The target is a Nudix hydrolase domain-containing protein from the Parcubacteria group, and the sequence used here may be just one domain of it.

Target sequence: MKSYTLGFVFNTDLSKVLLMEKQHPDWQRGKYNGIGGKIEEGEESRACIVREIEEESGLSTEEADWIYIGVLKAEEYVVDVYALVYMGARTDAVTTTDERVEWFSTVSLPDKVIPNLRWMVPFALDKITNKEVRHFMAEYP

Its site brings together helix, strand and loop surfaces, with a mixture of nonpolar and charged side chains. The binder is a nanobody of 113 residues, numbered sequentially along the chain rather than by an antibody convention.

Starting nanobody: QVQLVESGGGLVQPGRSLRLSCAASGYISRIRLMAWYRQAPGKQRELVASILDNGKSGYADSVKGRFTISRDNGKNTVYLQMNSLKPEDTAVYYCNVIYLEYWGQGTQVTVSS

Predicted structure:
């Protein structure tokens, strides 16, 4: 069982979301996803998303800033999904790897997003604006 | 429904201060993110400042250092303290629960000598 994090970073008025053009793994190549990665041995899930966001986009965040929004479960992996409202400048986010990061409109996501972003991004916005929204669980083969 | 009531606007001289208030009420019992926007004549509405329920806040570059957003979670009220006002701050100021796109009448701020 492999454990991952996935993070959606929004700007201060929730009009933009930070996405990554994936090069790895192959099935994601050329598509946009949130930013995340594998949870390392001995690493807590929230510590992982803080580390991955900084490594992949240069953004410094704190564990308490991340809102847990749900989990994707499959036979071979689990993904903890988080959202964050970044209160600094959008220009603080920079491409640091071969996977380019870019801000996109939350109401007009690019055509080549991983399909589940089309429900996860709106869900994240709902939970960001309303503390009473609970987390989701989605199952995959 | 969320109801938003802005207040505190007025006519002031350059260099002076004003404090705007925004009371939120209605269906949303716990509001995580609130903001102030402004719209000057002939301009697009722009974000001025936003604040999370934990107090973390963000500002437009044009107001950073002069404006302070704060909130009283017990009253579901957000404030905008506007110091060192300039003529270019003249606008109708709106508060908003971001994402809902509900806009009230706003409160007029006019900075003129």
């Amino acid at each position: 069982m492999k454990s991952y994090t996935l993070g959606f970073v929004f700007n201060t008025d929730l009009s933009k979301v930070l996405l990554m053009e994936k090069q790895h793994p192959d099935w994601q190549r050329g598509k946009y996803n949130g930013i995340g990665g594998k949870i390392e041995e001995g690493e807590e899930s929230r510590a992982c998303i803080v580390r991955e966001i900084e490594e992949e986009s240069g953004l410094s965040t704190e564990e308490a800033d991340w809102i847990y929004i749900g989990v994707l479960k499959a036979e071979e992996y689990v993904v903890d999904v988080y959202a964050l409202v970044y209160m600094g400048a959008r220009t603080d986010a920079v491409t640091t790897t071969d996977e380019r990061v870019e801000w996109f409109s939350t109401v007009s996501l690019p055509d080549k997003v991983i399909p589940n972003l089309r429900w996860m991004v709106p869900f994240a916005l709902d939970k960001i604006t309303n503390k009473e929204v609970r987390h989701f669980m989605a199952e995959y083969p | 429904q969320v109801q938003l009531v802005e207040s505190g606007g007025g006519l002031v001289q350059p260099g002076r201060s004003l404090r705007l208030s925004c009371a939120a009420s209605g269906y949303i019992s716990r509001i995580r993110l609130m903001a102030w926007y402004r719209q000057a004549p002939g301009k697009q509405r722009e974000l001025v400042a936003s604040i999370l329920d934990n107090g973390k806040s963000g500002y437009a570059d044009s107001v950073k250092g002069r404006f302070t957003i704060s909130r009283d979670n017990g009253k579901n009220t957000v404030y905008l303290q506007m110091n060192s006002l300039k003529p270019e701050d003249t606008a109708v100021y709106y508060c908003n629960v971001i994402y809902l796109e509900y806009w009230g009448q706003g409160t007029q701020v006019t900075v003129s000598s």

Nothing here has been measured: both the structures and the binding outcomes are computed predictions.

All three of the nanobody's variable loops meet the target at the start. In CDR1, R32 lies against target I67, I128 and K131, and L33 touches target L14. In CDR2, L52 rests on target V85 and M87, while D53 and K56 form salt bridges with target K131 and D65, respectively. In CDR3, I98 contacts target D13 and L14, and Y99 contacts target L125 and T129. Each round makes a mutation in the best design so far, called the parent, and is judged against it.

The first round tries R32S in CDR1, and the short version is that binding is predicted to be worse. The arginine lays its long side chain against target I67, I128 and K131 and hydrogen-bonds to the backbone of target K127. Serine finds a hydrogen bond to the backbone of target I128 but gives up the packing. Arginine is a hydrocarbon stalk as well as a charge, and serine seems too short to replace either its bulk or its reach. The parent stays.

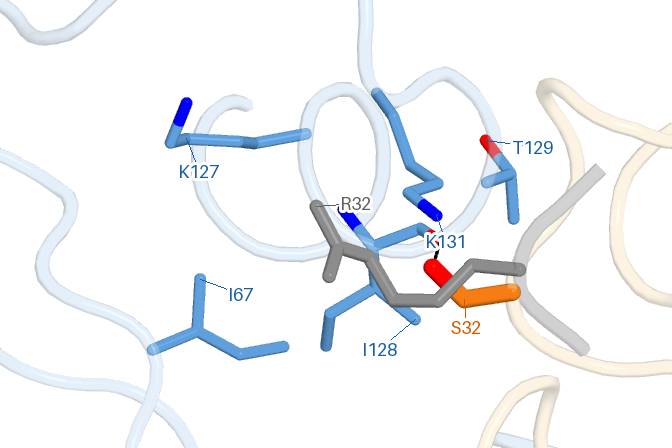
R32S beside target I67, K127, I128 and K131, with the old side chain in gray, the new one in orange and target residues in blue. Throughout, dashed lines are the polar contacts of just the one model drawn; the text follows the consensus of the predictions, so the two can differ.

Once L52W is introduced in CDR2, the predicted interaction weakens sharply. Leucine sits against target V85 and M87, a natural match of nonpolar side chains. The tryptophan variant cannot be placed on the target with confidence, so there are no new contacts to read. Its large, rigid rings may simply not fit, and L52 is retained.

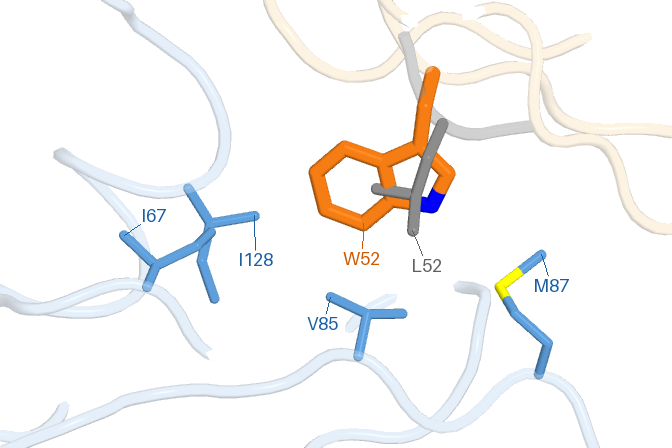
L52W with target I67, V85, M87 and I128.

Binding after L33N, in CDR1, is predicted to be much weaker. The parent's leucine touches target L14, whereas the asparagine variant has no reliable binding arrangement. An amide gives up favorable contacts with water when it is buried, and a nonpolar neighbor offers little in return. That is a plausible reason for the loss, and the mutation is dropped.

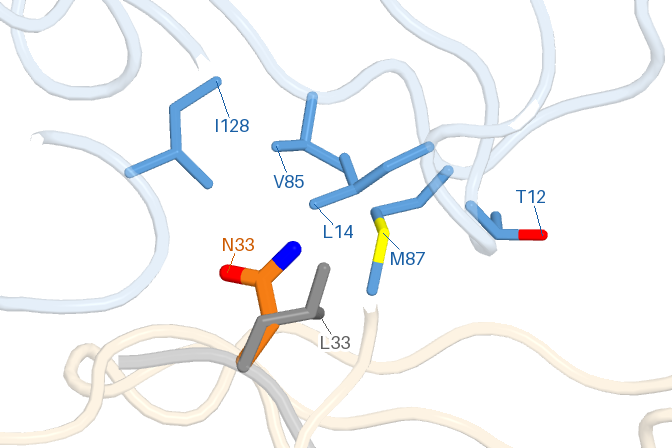
L33N with target T12, L14, V85, M87 and I128.

The L33D variant is expected to bind far less tightly than the parent. Again the leucine that meets target L14 is removed, and again the complex is too uncertain to interpret. Burying a charged carboxylate is generally even more costly than burying an amide. Together, the two results suggest that small polar groups are a poor match for this position, so leucine stays.

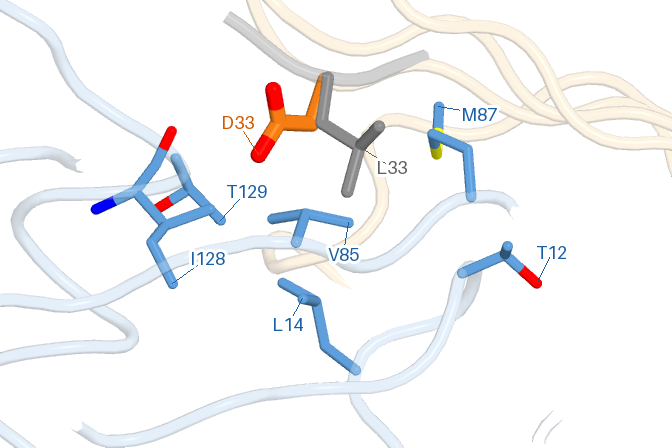
L33D, laid onto the parent's pose, with target T12, L14, V85, M87 and I128.

For R32H in CDR1, predicted binding goes down. Histidine preserves the packing against target I67, I128 and K131, but the hydrogen bond to the backbone of target K127 gives way to one between the binder's backbone and that of target I128. Binder S50 also gains a hydrogen bond to the backbone of target T12. Since packing survives here, bulk alone seems insufficient: both histidine and serine lack arginine's long reach to target K127. R32 is kept.

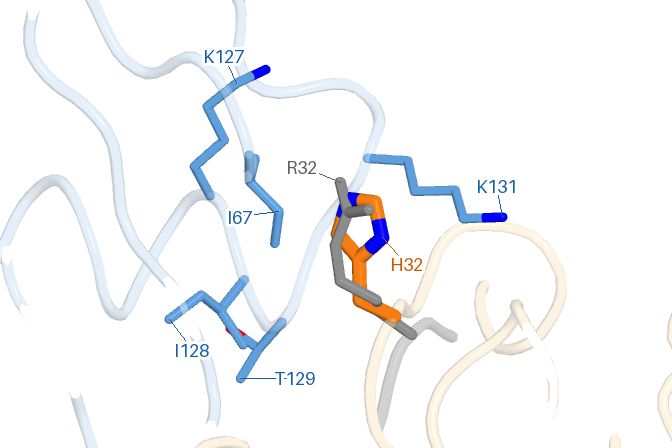
R32H with target I67, K127, I128, T129 and K131.

The next round brings R30W, also in CDR1, and the prediction is better binding. This arginine only grazes the target from T129 to E132. Tryptophan settles against target N130 and E132, and its backbone hydrogen-bonds to that of target K131. Nearby, binder R32 adds packing and a backbone hydrogen bond with target T129, while binder S50 bonds to the backbone of target T12. A broad ring can lie against even polar residues, and here it appears to help seat the whole loop. R30W becomes part of the parent.

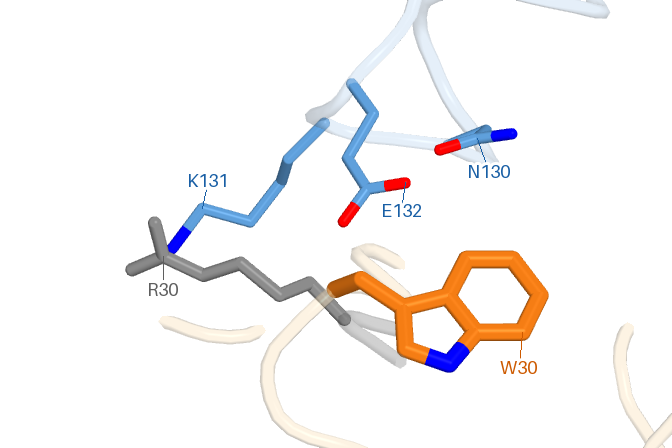
R30W with target N130, K131 and E132.

With L100Y introduced in CDR3, the modelled interaction strengthens greatly. Leucine makes only glancing contact with target T129. Tyrosine lies against target D126, T129 and N130 and forms hydrogen bonds with D126 and N130. Its ring supplies a surface and its hydroxyl can both donate and accept hydrogen bonds, a combination that probably suits this polar end of the target helix. The parent now carries R30W/L100Y.

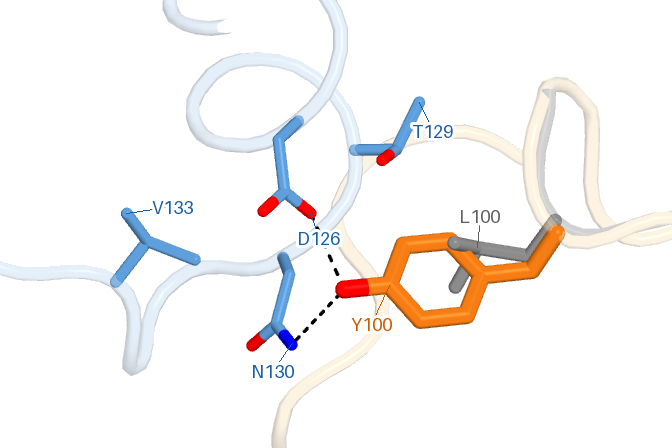
L100Y with target D126, T129, N130 and V133.

Binding after Y99K, next door in CDR3, is expected to be much weaker. In the current parent, Y99 rests on target L125, D126 and T129 and hydrogen-bonds to the backbone of target P122. Lysine leaves all of these, instead touching target L14 and bonding to its backbone. Binder Y100 suffers too, losing its hydrogen bonds to target D126 and N130 and its contact with target T129. The ring at 99 may therefore help position its neighbor, and it is kept.

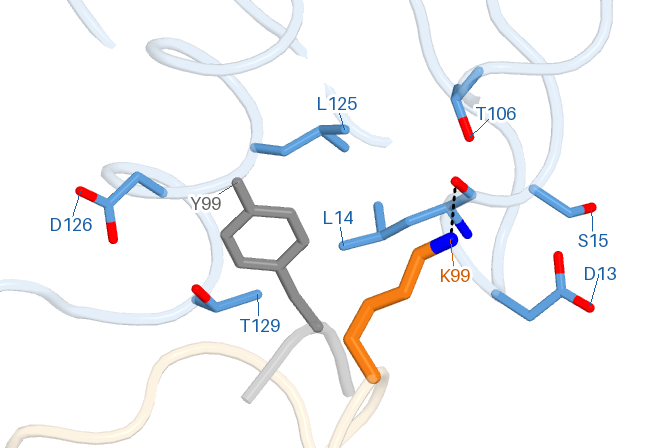
Y99K with target D13, L14, L125, D126 and T129.

The Y99V variant is predicted to bind much less tightly than the parent. Valine still touches target L125 and T129, but it loses target D126 and the hydrogen bond to target P122. Binder Y100 again comes away from target T129. Being nonpolar is apparently not enough at this position, where a small branched side chain covers less of the helix than a ring does. The parent is unchanged.

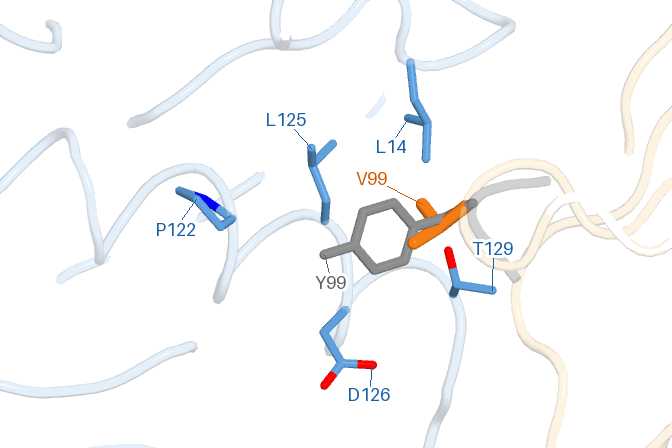
Y99V with target P122, L125, D126 and T129.

For Y99W, predicted binding stays about where it is. Tryptophan keeps the packing on target L125, D126 and T129, although the hydrogen bond to the backbone of target P122 disappears. Read alongside lysine and valine, this suggests that a broad aromatic face matters more than that particular bond. With no clear gain, tyrosine remains.

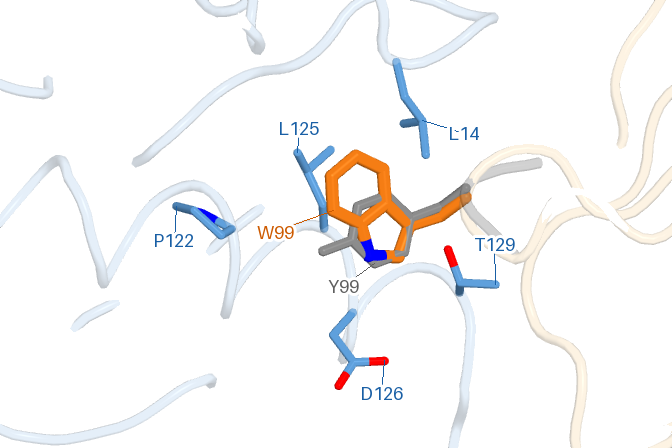
Y99W with target P122, L125, D126 and T129.

The short version for I98M, in CDR3, is that predicted binding is essentially unchanged. Methionine lies against target D13 and L14 just as isoleucine does. Its flexible, nonpolar chain can presumably adapt to the same space, but it finds no additional partner, and the parent keeps I98.

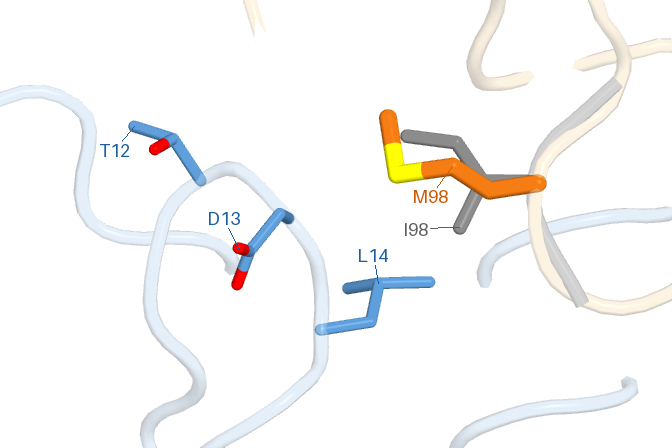
I98M with target T12, D13 and L14.

Once L33F is introduced in CDR1, the predicted interaction holds roughly steady. Phenylalanine keeps leucine's contact with target L14 and extends to target V85 and I128, while binder I98 loses its own contact with target L14. There is evidently room for a ring, but the gains and the loss may offset each other. A longer list of contacts does not guarantee a better design, and this mutation is not carried forward.

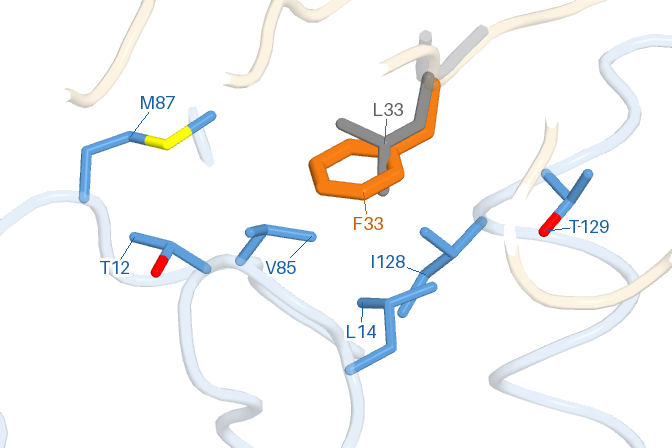
L33F with target L14, V85, M87 and I128.

Binding after D53E, in CDR2, is computed to be about the same. Both aspartate and glutamate lie against target K131 and form a salt bridge with it. Lysine's flexibility probably accommodates the extra carbon in the acid. The parent keeps D53.

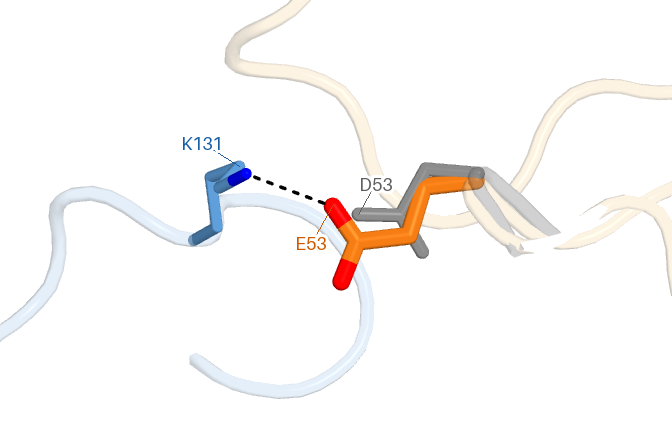
D53E with target K131.

The L33Y variant is predicted to bind more tightly than the parent. Where leucine touches only target L14, tyrosine also reaches target T12, V85, M87 and I128, and hydrogen-bonds to the backbone of T12. Other contacts shift. Binder W30 trades its packing on target N130 and E132 for K131, binder I28 picks up target N130, and binder K56 meets target M87. Binder S50 loses its bond to target T12.

Phenylalanine, tried in the same parent, differs only by the hydroxyl and brings no gain, which points to that group as the useful addition. Unlike asparagine or aspartate, tyrosine can cover the nonpolar patch while delivering a polar tip to a partner at its edge. The parent becomes R30W/L33Y/L100Y.

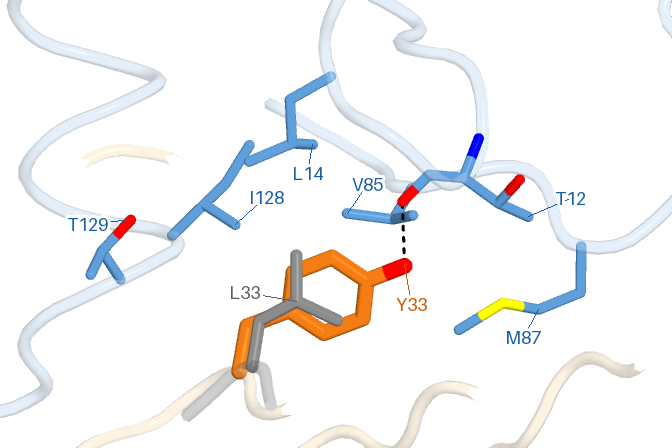
L33Y with target T12, L14, V85, M87 and I128.

For R32S, tried again in this new parent, predicted binding goes down steeply. The arginine now contacts target I67, I128, T129 and K131 and still bonds to the backbone of target K127, despite lying near that lysine's positive charge. Serine hydrogen-bonds to the backbone of target I128, T129 and N130, but retains packing only on target K131. Binder Y33 loses packing on target T12 and V85 while gaining T129, binder I28 leaves target N130, and binder W30 regains target E132. The new hydrogen bonds apparently cannot replace a long side chain that may also steady its neighbors. R32 stays.

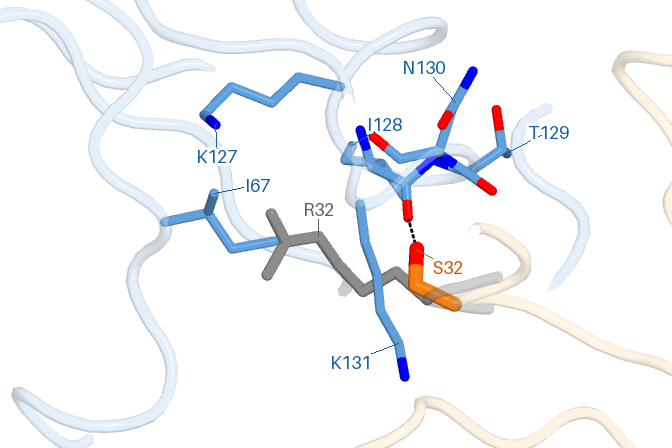
R32S with target I67, K127, I128, T129, N130 and K131.

With I98L in CDR3, the prediction is much worse binding. Leucine abandons target D13 and L14 and touches target T129 instead. Binder Y33 loses target V85 and M87, and binder I28 loses target N130. Binder W30 gains contact with target E132, and binder R32 and S50 bond to the backbone of target I128 and T12, respectively, without making up the deficit. Leucine and isoleucine differ only in branching, so shape is the likely issue. Flexible methionine is tolerated, though in a parent without Y33, and the contacts do not fully explain so large a drop. The parent keeps isoleucine.

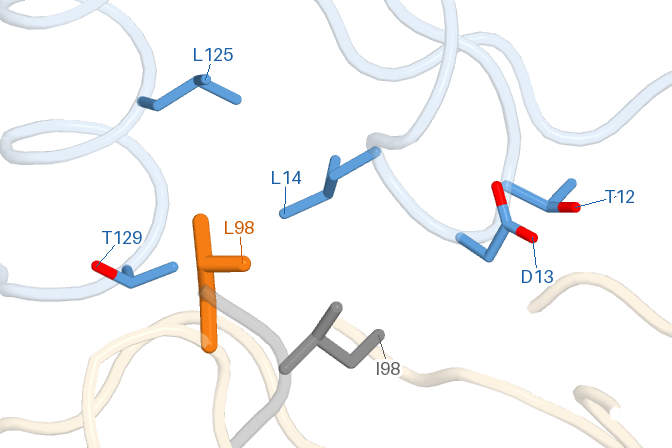
I98L with target T12, D13, L14, L125 and T129.

The best design overall is R30W/L33Y/L100Y. It is predicted to bind far better than the starting nanobody, and its interface is modelled with confidence.

Final nanobody: QVQLVESGGGLVQPGRSLRLSCAASGYISWIRYMAWYRQAPGKQRELVASILDNGKSGYADSVKGRFTISRDNGKNTVYLQMNSLKPEDTAVYYCNVIYYEYWGQGTQVTVSS

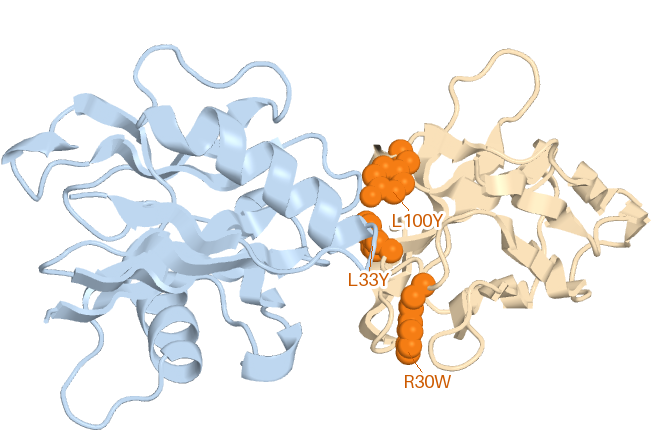
The final complex, with the target in pale blue, the binder in pale orange and the side chains that differ from the start as orange spheres.

The predictions favor a binder that covers this target's nonpolar patch and makes hydrogen bonds around its edges. In CDR1, that means tyrosine at 33, spanning target L14, V85, M87 and I128 and bonding to T12. It also means arginine at 32, reaching across target I67 and I128 to the K127 backbone, and tryptophan at 30 beside target K131. In CDR3, they favor a large aromatic residue at 99, against target L125 and D126, and tyrosine at 100, against target D126, T129 and N130. Binder position 98 suits isoleucine, or possibly methionine, beside target D13 and L14. In CDR2, leucine at 52 fits target V85 and M87, and either acid at 53 pairs with target K131. Binder K56 pairs with target D65, though its importance is untested.

The predictions disfavor shorter side chains at binder position 32, small polar or acidic ones at 33, tryptophan at 52, leucine at 98, and lysine or valine at 99.